Side-chain preferences of a minibinder against a GCN5-related N-acetyltransferase

An arginine in a loop of the target, a GCN5-related N-acetyltransferase from Ktedonobacter, meets the last helix and the terminal residue of a 67-residue minibinder. All structures described here are models, and every gain, loss or lack of change in affinity is a computed estimate rather than a measurement.

Target sequence: MTQNQTVFEVHTVAVEDTYVLRQSVLRPMQSLAECAYPEDHEPETLHAGCYLDGQLVGVGTIFREKREGSEAPSGWRVRGMAVSPEARGSGCGGSVLEVLLAHAEKHSPQEETFEVWCNGRVNVEGFYQRYGFQRYGDIFDVPPIGLHVVMVRHTQL

Starting binder sequence: MTRFEELVAIAGPILREVIREVRQTYEGEEMLEESAKRVYEKLEARGVDLSDVSMGQVKALVLNQFD

Predicted structure:
């Protein structure tokens, strides 16, 4: 196989750019106006998007929030990870997640551990596991958006 | 800023507190309905104008605390 790189661009996006994919992929039962998160405008929040051929096909968000019960000095939460169906398997979702993880690394003191966590949908648990997340606790159901489990990634000094 | 975004900003701490409490006892759809009910009551008790707010929007606030 000749090495042809899938050409996609990943960079920060405005939160408003995330709403269509949040809605269509994660929350189709909600209106676009209902896809905002409380932390969307916090100073250290980052929204990232992946573009294929100029089209936004993947998004994700990271912000400061410690997981309940965590003993880590600081914590970051990933949410709103959404990749359009036609872009699944392209590496787009992983490239978005890497940007979010790099943001947490850049904004965390080198002398401190931190953790990154999410309420991950069970059907994409393997995606998160590939990036060093591990299941924590029990699966829980949030109808109508489905089965979730907390996924946790620890940074090492 | 939309009205929903305003509600998100006002309700944030209430949402986290209510969901934590409700999840100790309720699961699934009962968790969603009970959480929405308590959030609505707490917003109303704090004098928030809810005349343009549906229970569906309050449920969306609750759902938006997950993933």
């Amino acid at each position: 196989m000749t090495q042809n790189q899938t050409v996609f661009e990943v960079h920060t996006v405005a939160v408003e750019d995330t709403y269509v994919l949040r809605q269509s992929v994660l929350r189709p039962m909600q209106s676009l106006a209902e896809c905002a998160y409380p932390e969307d405008h916090e100073p250290e929040t980052l929204h990232a998007g992946c573009y294929l051929d100029g089209q936004l096909v993947g998004v994700g968000t990271i912000f400061r929030e410690k997981r309940e019960g965590s003993e880590a000095p600081s914590g970051w939460r990933v949410r709103g990870m959404a990749v359009s169906p036609e872009a699944r398997g392209s590496g787009c979702g992983g490239s978005v997640l890497e940007v979010l993880l790099a943001h947490a690394e850049k904004h965390s003191p080198q002398e401190e551990t931190f953790e990154v966590w999410c309420n991950g949908r069970v059907n994409v648990e393997g995606f998160y596991q590939r990036y060093g997340f591990q299941r924590y606790g029990d699966i829980f159901d949030v109808p109508p958006i489905g089965l979730h489990v907390v996924m946790v990634r620890h940074t090492q000094l | 800023m939309t009205r929903f975004e305003e509600l998100v900003a006002i309700a944030g701490p209430i949402l986290r507190e209510v969901i934590r409490e409700v999840r100790q006892t309720y699961e699934g759809e009962e968790m969603l309905e009970e959480s929405a009910k308590r959030v609505y009551e707490k917003l109303e008790a704090r004098g928030v104008d809810l005349s343009d707010v549906s229970m569906g929007q309050v449920k969306a606030l609750v759902l938006n605390q997950f993933d």

That arginine is R27. In the starting model it forms a salt bridge with binder D67 and hydrogen bonds with binder N64 and the backbone of L63, both in helix 3. Binder F66, in the same helix, rests against target F140 and V142. Helix 1 contributes F4, V8 and R16, which meet target E34, P38 and E39, respectively. Each variant carries one or two swaps in the binder and is compared with the reference, the best design up to that point.

The first variant combines E5L and N64Q, and predicted affinity is essentially unchanged. In helix 1, L5 trades a hydrogen bond to target Y19 for packing against A36, Y37 and P38. The longer Q64 loses the asparagine's hydrogen bonds to target R27, Q30 and the E34 and A36 backbone, keeping only its own backbone bond to R79. New packing may offset lost polar contacts, but the two effects cannot be separated. The starting design remains the reference.

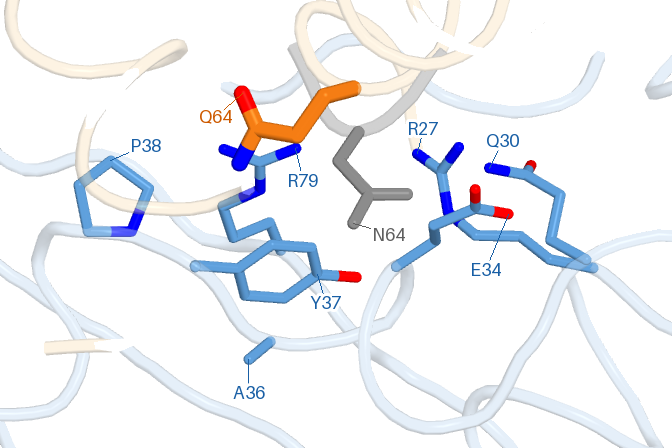
N64Q near target R27, Q30, E34 and Y37, with the old side chain in gray, the new one in orange and target residues in blue. Throughout, dashed lines are the polar contacts of just the one model drawn; the discussion ignores those that don't recur across predictions.

With L7V, in helix 1, predicted affinity increases greatly. Neither leucine nor valine makes a steady target contact here. Elsewhere, binder D67 gains contact with target Y37 while losing hydrogen bonds to G80 and H148, and binder E5 loses its bond to Y19. These shifts do not explain so large a gain, although a smaller side chain could alter how the binder's helices settle together. V7 is carried forward.

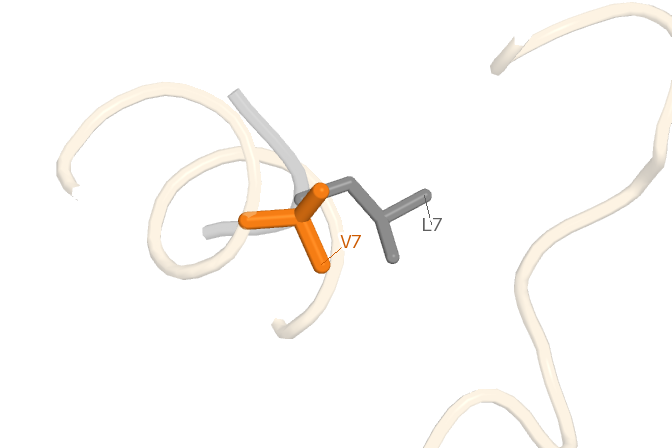
L7V, with no target residue close enough to be drawn.

Pairing G28I with F66L is computed to be neutral. Position 28, in a binder loop, only grazes the target before and after. L66 retains packing on target V142, loses F140 and adds a backbone hydrogen bond to N119. A smaller hydrophobic side chain thus appears acceptable here, at least alongside I28. Neither swap is kept.

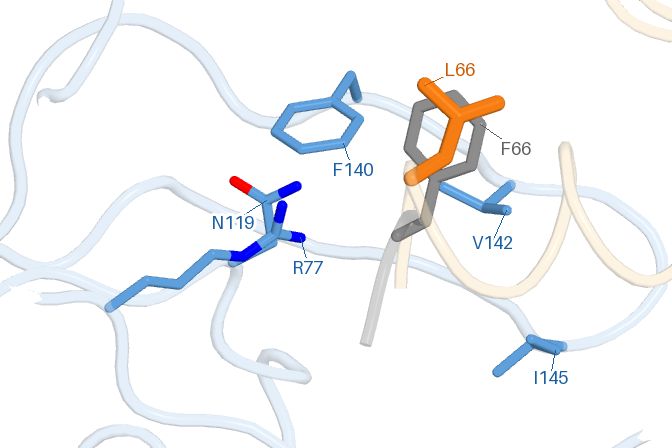
F66L among target N119, F140 and V142.

F66W alone is computed to be strongly unfavorable. The phenylalanine lies against target F140 and V142, whereas the tryptophan variant cannot be placed on the target with confidence. The larger ring may be hard to accommodate in this reference, but there are no reliable contacts with which to check that idea.

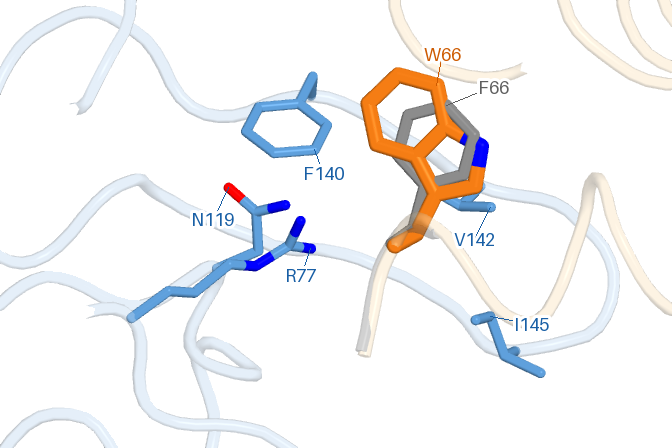
F66W, shown with target N119, F140 and V142.

V8T together with N64S leaves predicted affinity about where it was. Threonine, similar in shape to valine, preserves packing on target A36 and P38. S64 still touches target Y37 and bonds to R79 through its backbone, but loses the hydrogen bonds to R27, Q30, E34 and A36. That network seems dispensable in this variant, where a small polar residue takes its place. The reference stands.

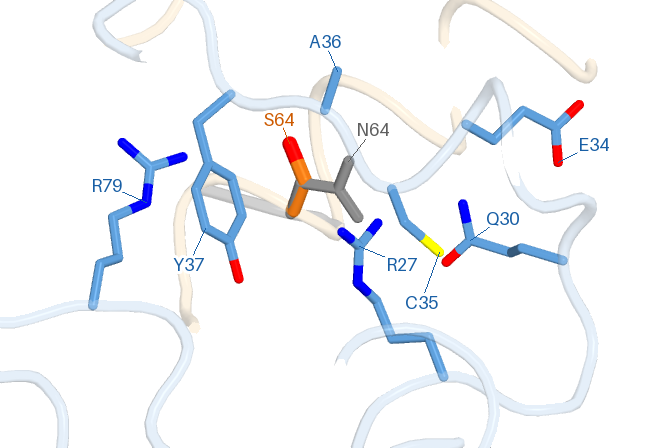
N64S beside target R27, Q30, Y37 and R79.

The swap D67E also has no appreciable effect on predicted affinity. Glutamate maintains the salt bridges to target R27 and R121, packs against R121 and I145, and makes backbone hydrogen bonds with Y37 and G80. The arginines apparently accept a carboxylate on either length of side chain. The reference keeps its aspartate.

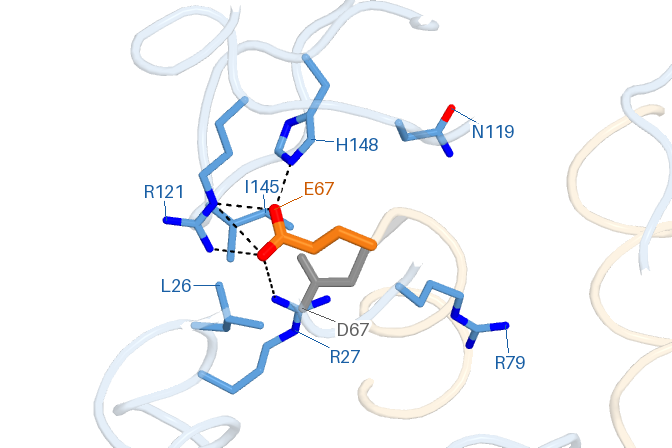
D67E with target R27, R121 and I145.

When A60V and D67N are introduced together, predicted affinity decreases. V60, in helix 3, still touches target Q30 but no longer E34. N67 hydrogen bonds to target H148 and, through its backbone, to R27 and Y37, but the salt bridges to R27 and R121 are gone. Replacing an acid with a neutral amide between arginines is a plausible cause, though the valine may share the cost. Both swaps are discarded.

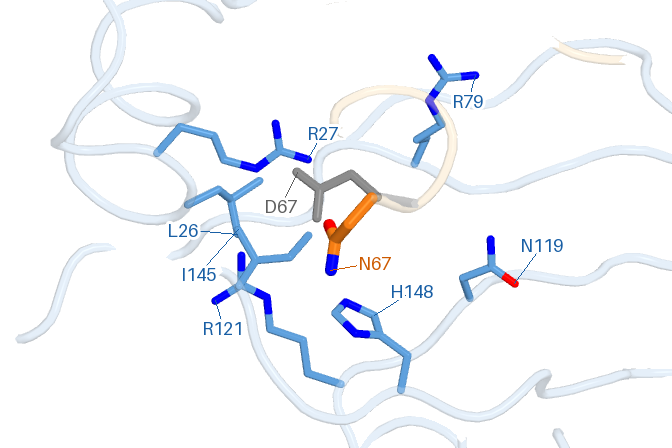
D67N with target R27, R121 and H148.

R16Q is computed to be unfavorable. Binder R16 forms a salt bridge with target E39 and packs against target E65, while glutamine offers only a hydrogen bond to the latter. Binder E5 also regains its bond to target Y19 but comes close to the like-charged E16. The result suggests that the acidic surface opposite position 16 prefers a positive charge, and the arginine stays.

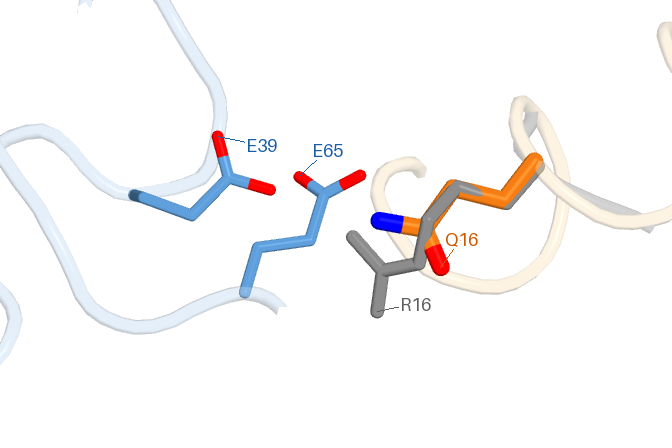
R16Q facing target E39 and E65.

For the variant carrying R23S and L63W, predicted affinity decreases sharply. Binder R23, in helix 1, has only marginal contact with target F140, whereas L63 nestles against R27, P144 and I145. No reliable bound arrangement emerges after the swaps. Crowding by tryptophan is the more obvious suspect, but neither change is tested alone, and neither is retained.

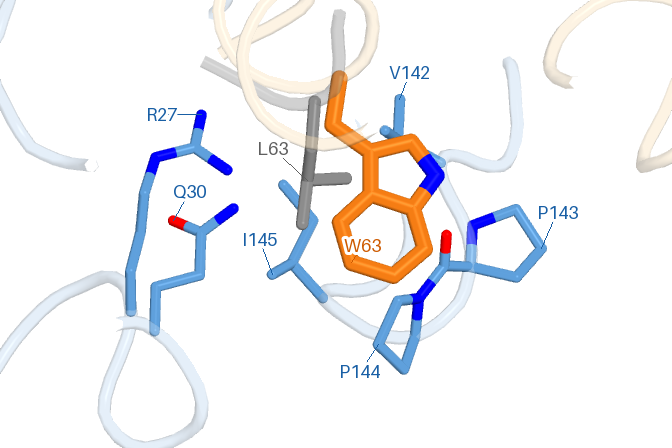
L63W, shown with target R27, P144 and I145.

Q65H, in helix 3, is computed to be favorable. Histidine keeps the backbone hydrogen bond to target R77 and gives up the glutamine's bond to R79. Meanwhile, binder R16 gains a salt bridge with target E65, and binder A60 loses contact with Q30. Since the histidine adds no contact itself, the benefit may be indirect. The reference now contains V7 and H65.

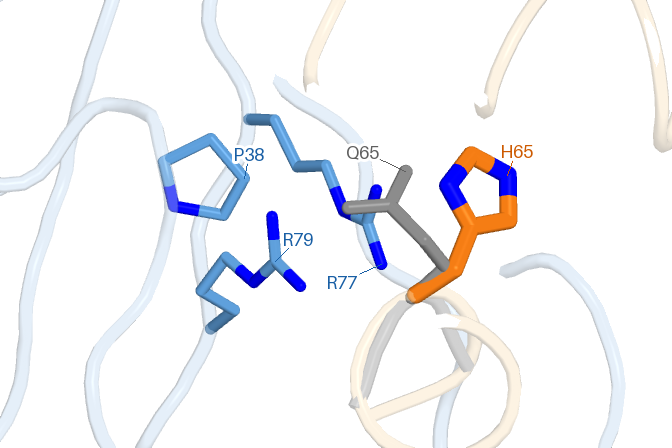
Q65H near target P38, R77 and R79.

Applied to this new reference, F66W produces a large decrease in predicted affinity. This time the model places the tryptophan against target F140 and V142, as it does the phenylalanine, with an added backbone hydrogen bond to N119. These contacts do not account for the penalty. F66 is retained.

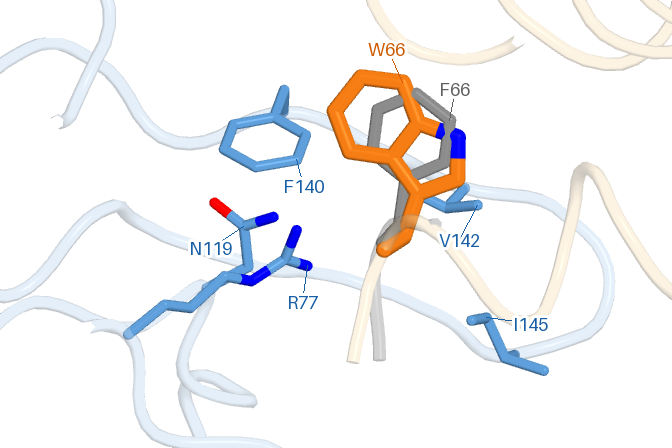
F66W in the H65 background, with target N119, F140 and V142.

Predicted affinity hardly moves with F4L. The phenylalanine in helix 1 packs against target E34, and leucine touches both E34 and A33. An aromatic ring therefore seems unnecessary for covering this part of the target helix, but the swap offers no advantage and is not adopted.

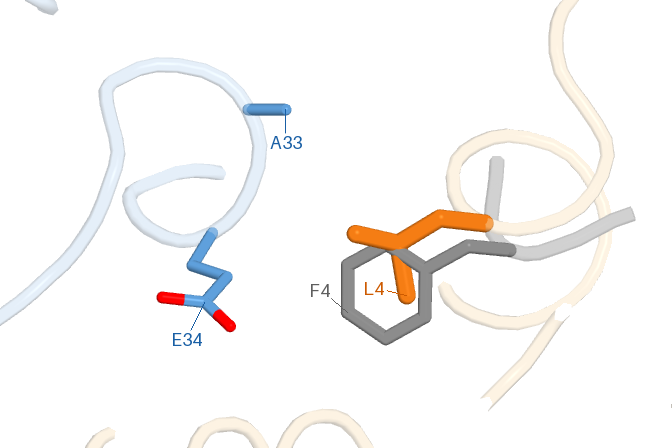
F4L against target A33 and E34.

The combination of A9R and L61M increases predicted affinity. Like the alanine, R9 in helix 1 only brushes target P38, although it also approaches E42. Position 61, in helix 3, has no steady target contact with either side chain. Elsewhere, binder M1 packs on target H41, E5 bonds to Y19, and the F66 backbone bonds to N119. Added positive charge near an acidic loop could help, as could altered packing within the binder, but neither swap can be credited individually. Both join the reference.

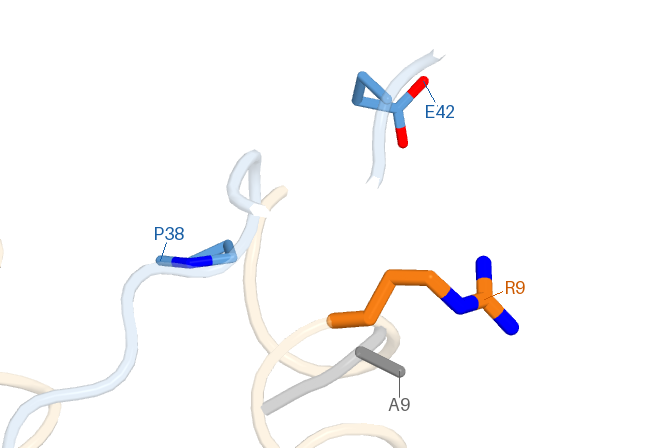
A9R near target P38 and E42.

D67Y is computed to be highly unfavorable. The tyrosine makes extensive contact, packing on target L26, R27 and I145 and hydrogen bonding to R27 and the L26 backbone. However, it forfeits the aspartate's salt bridges to R27 and R121 and its bond to H148. Taken with the glutamate and asparagine variants, this suggests that negative charge matters more here than added surface. D67 remains.

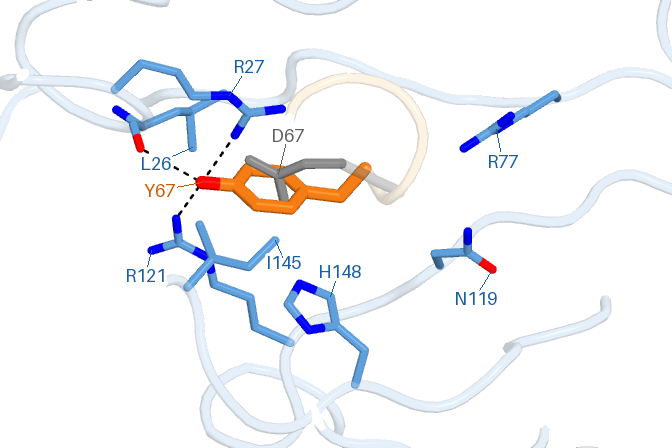
D67Y among target L26, R27, R121 and I145.

Combining F4L with F66W yields no clear change in predicted affinity. L4 holds on to target A33 but loses E34. W66 packs on target N119 and F140 as well as V142, giving up the backbone bond to N119. The earlier tryptophan penalty is absent, which could reflect L4 or the R9 and M61 now in the reference, and the contacts do not settle which. Tolerance of this larger ring appears to depend on context. The pair is not kept.

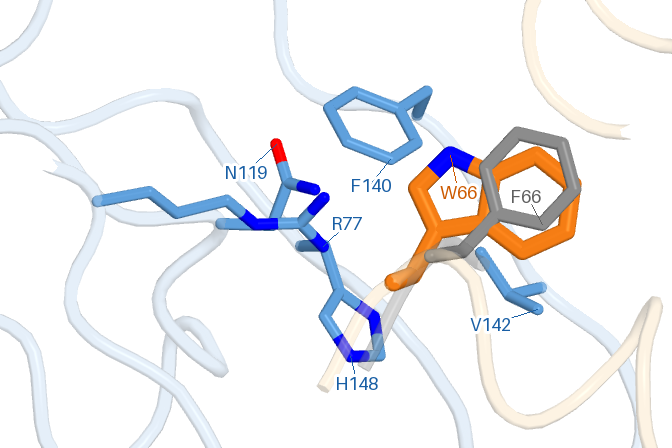
F66W in the variant that also carries F4L, with target N119, F140 and V142.

With N64L, predicted affinity decreases markedly. Leucine packs against target R27, C35 and Y37, but its side chain cannot replace the asparagine's hydrogen bonds to R27, Q30 and the E34 and A36 backbone. Because the glutamine and serine variants lose those bonds without a net penalty, their loss alone is an insufficient explanation. More likely, a branched nonpolar group is poorly suited to these polar surroundings. The asparagine is retained.

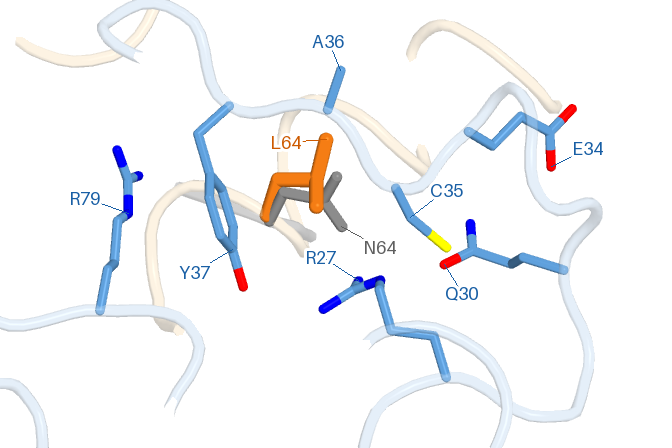
N64L surrounded by target R27, Q30, C35 and Y37.

The charge reversal E29K, in helix 2, is neutral by computation, with predicted affinity much like that of the reference. Both side chains lie at the fringe of the interface, scarcely reaching target P143, so charge here probably has little bearing on the interaction. E29 stays in place.

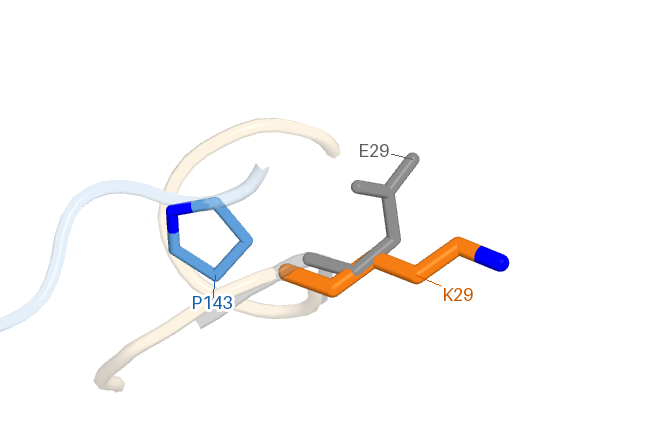
E29K near target P143.

Together, N64R and F66N cause a steep decrease in predicted affinity. R64 retains hydrogen bonds to the backbone of target E34 and A36 but loses those to R27 and Q30, and it puts a positive charge against R27. N66 keeps the backbone bond to target N119 but no longer packs on V142. Binder D67 also exchanges its salt bridge with target R121 for one with R79. Charge repulsion and lost hydrophobic contact may both contribute, and the reference is unchanged.

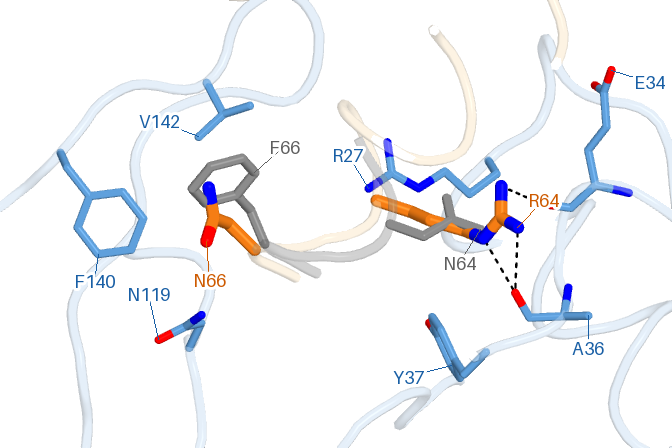
N64R and F66N with target R27, Y37, N119 and V142.

The best design overall carries L7V, A9R, L61M and Q65H. Its modelled interface is confident, and its predicted affinity is far higher than that of the starting design.

Final binder sequence: MTRFEEVVRIAGPILREVIREVRQTYEGEEMLEESAKRVYEKLEARGVDLSDVSMGQVKAMVLNHFD

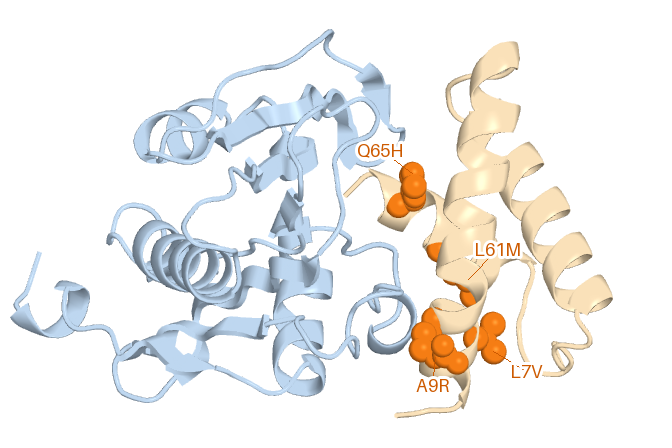
The final complex, with the target in pale blue, the binder in pale orange and side chains that differ from the start as orange spheres.

Against this target, the predictions favor an interface built on the binder's C-terminal residues. Position 67 suits an acid, aspartate or glutamate, that pairs with target R27 and R121. Position 64 suits a neutral polar residue, with asparagine making the fullest hydrogen-bond network. Position 66 appears to need a hydrophobic side chain against target V142, and leucine at 63 fits against R27, P144 and I145, though its role is not isolated. On helix 1, the models prefer arginine at 16 opposite target E39, while accepting phenylalanine or leucine at 4 and, in a paired swap, threonine for valine at 8.

The predictions argue against removing the charge at 16 or 67 and against leucine at 64. Tryptophan at 66 is risky, being tolerated in only one background, and the pairs R23S with L63W and N64R with F66N are best avoided. The computed gains come from V7, H65 and R9 with M61, none of which adds a firm target contact of its own. The models therefore favor preserving the charged and polar core of the interface while varying the positions that surround and support it.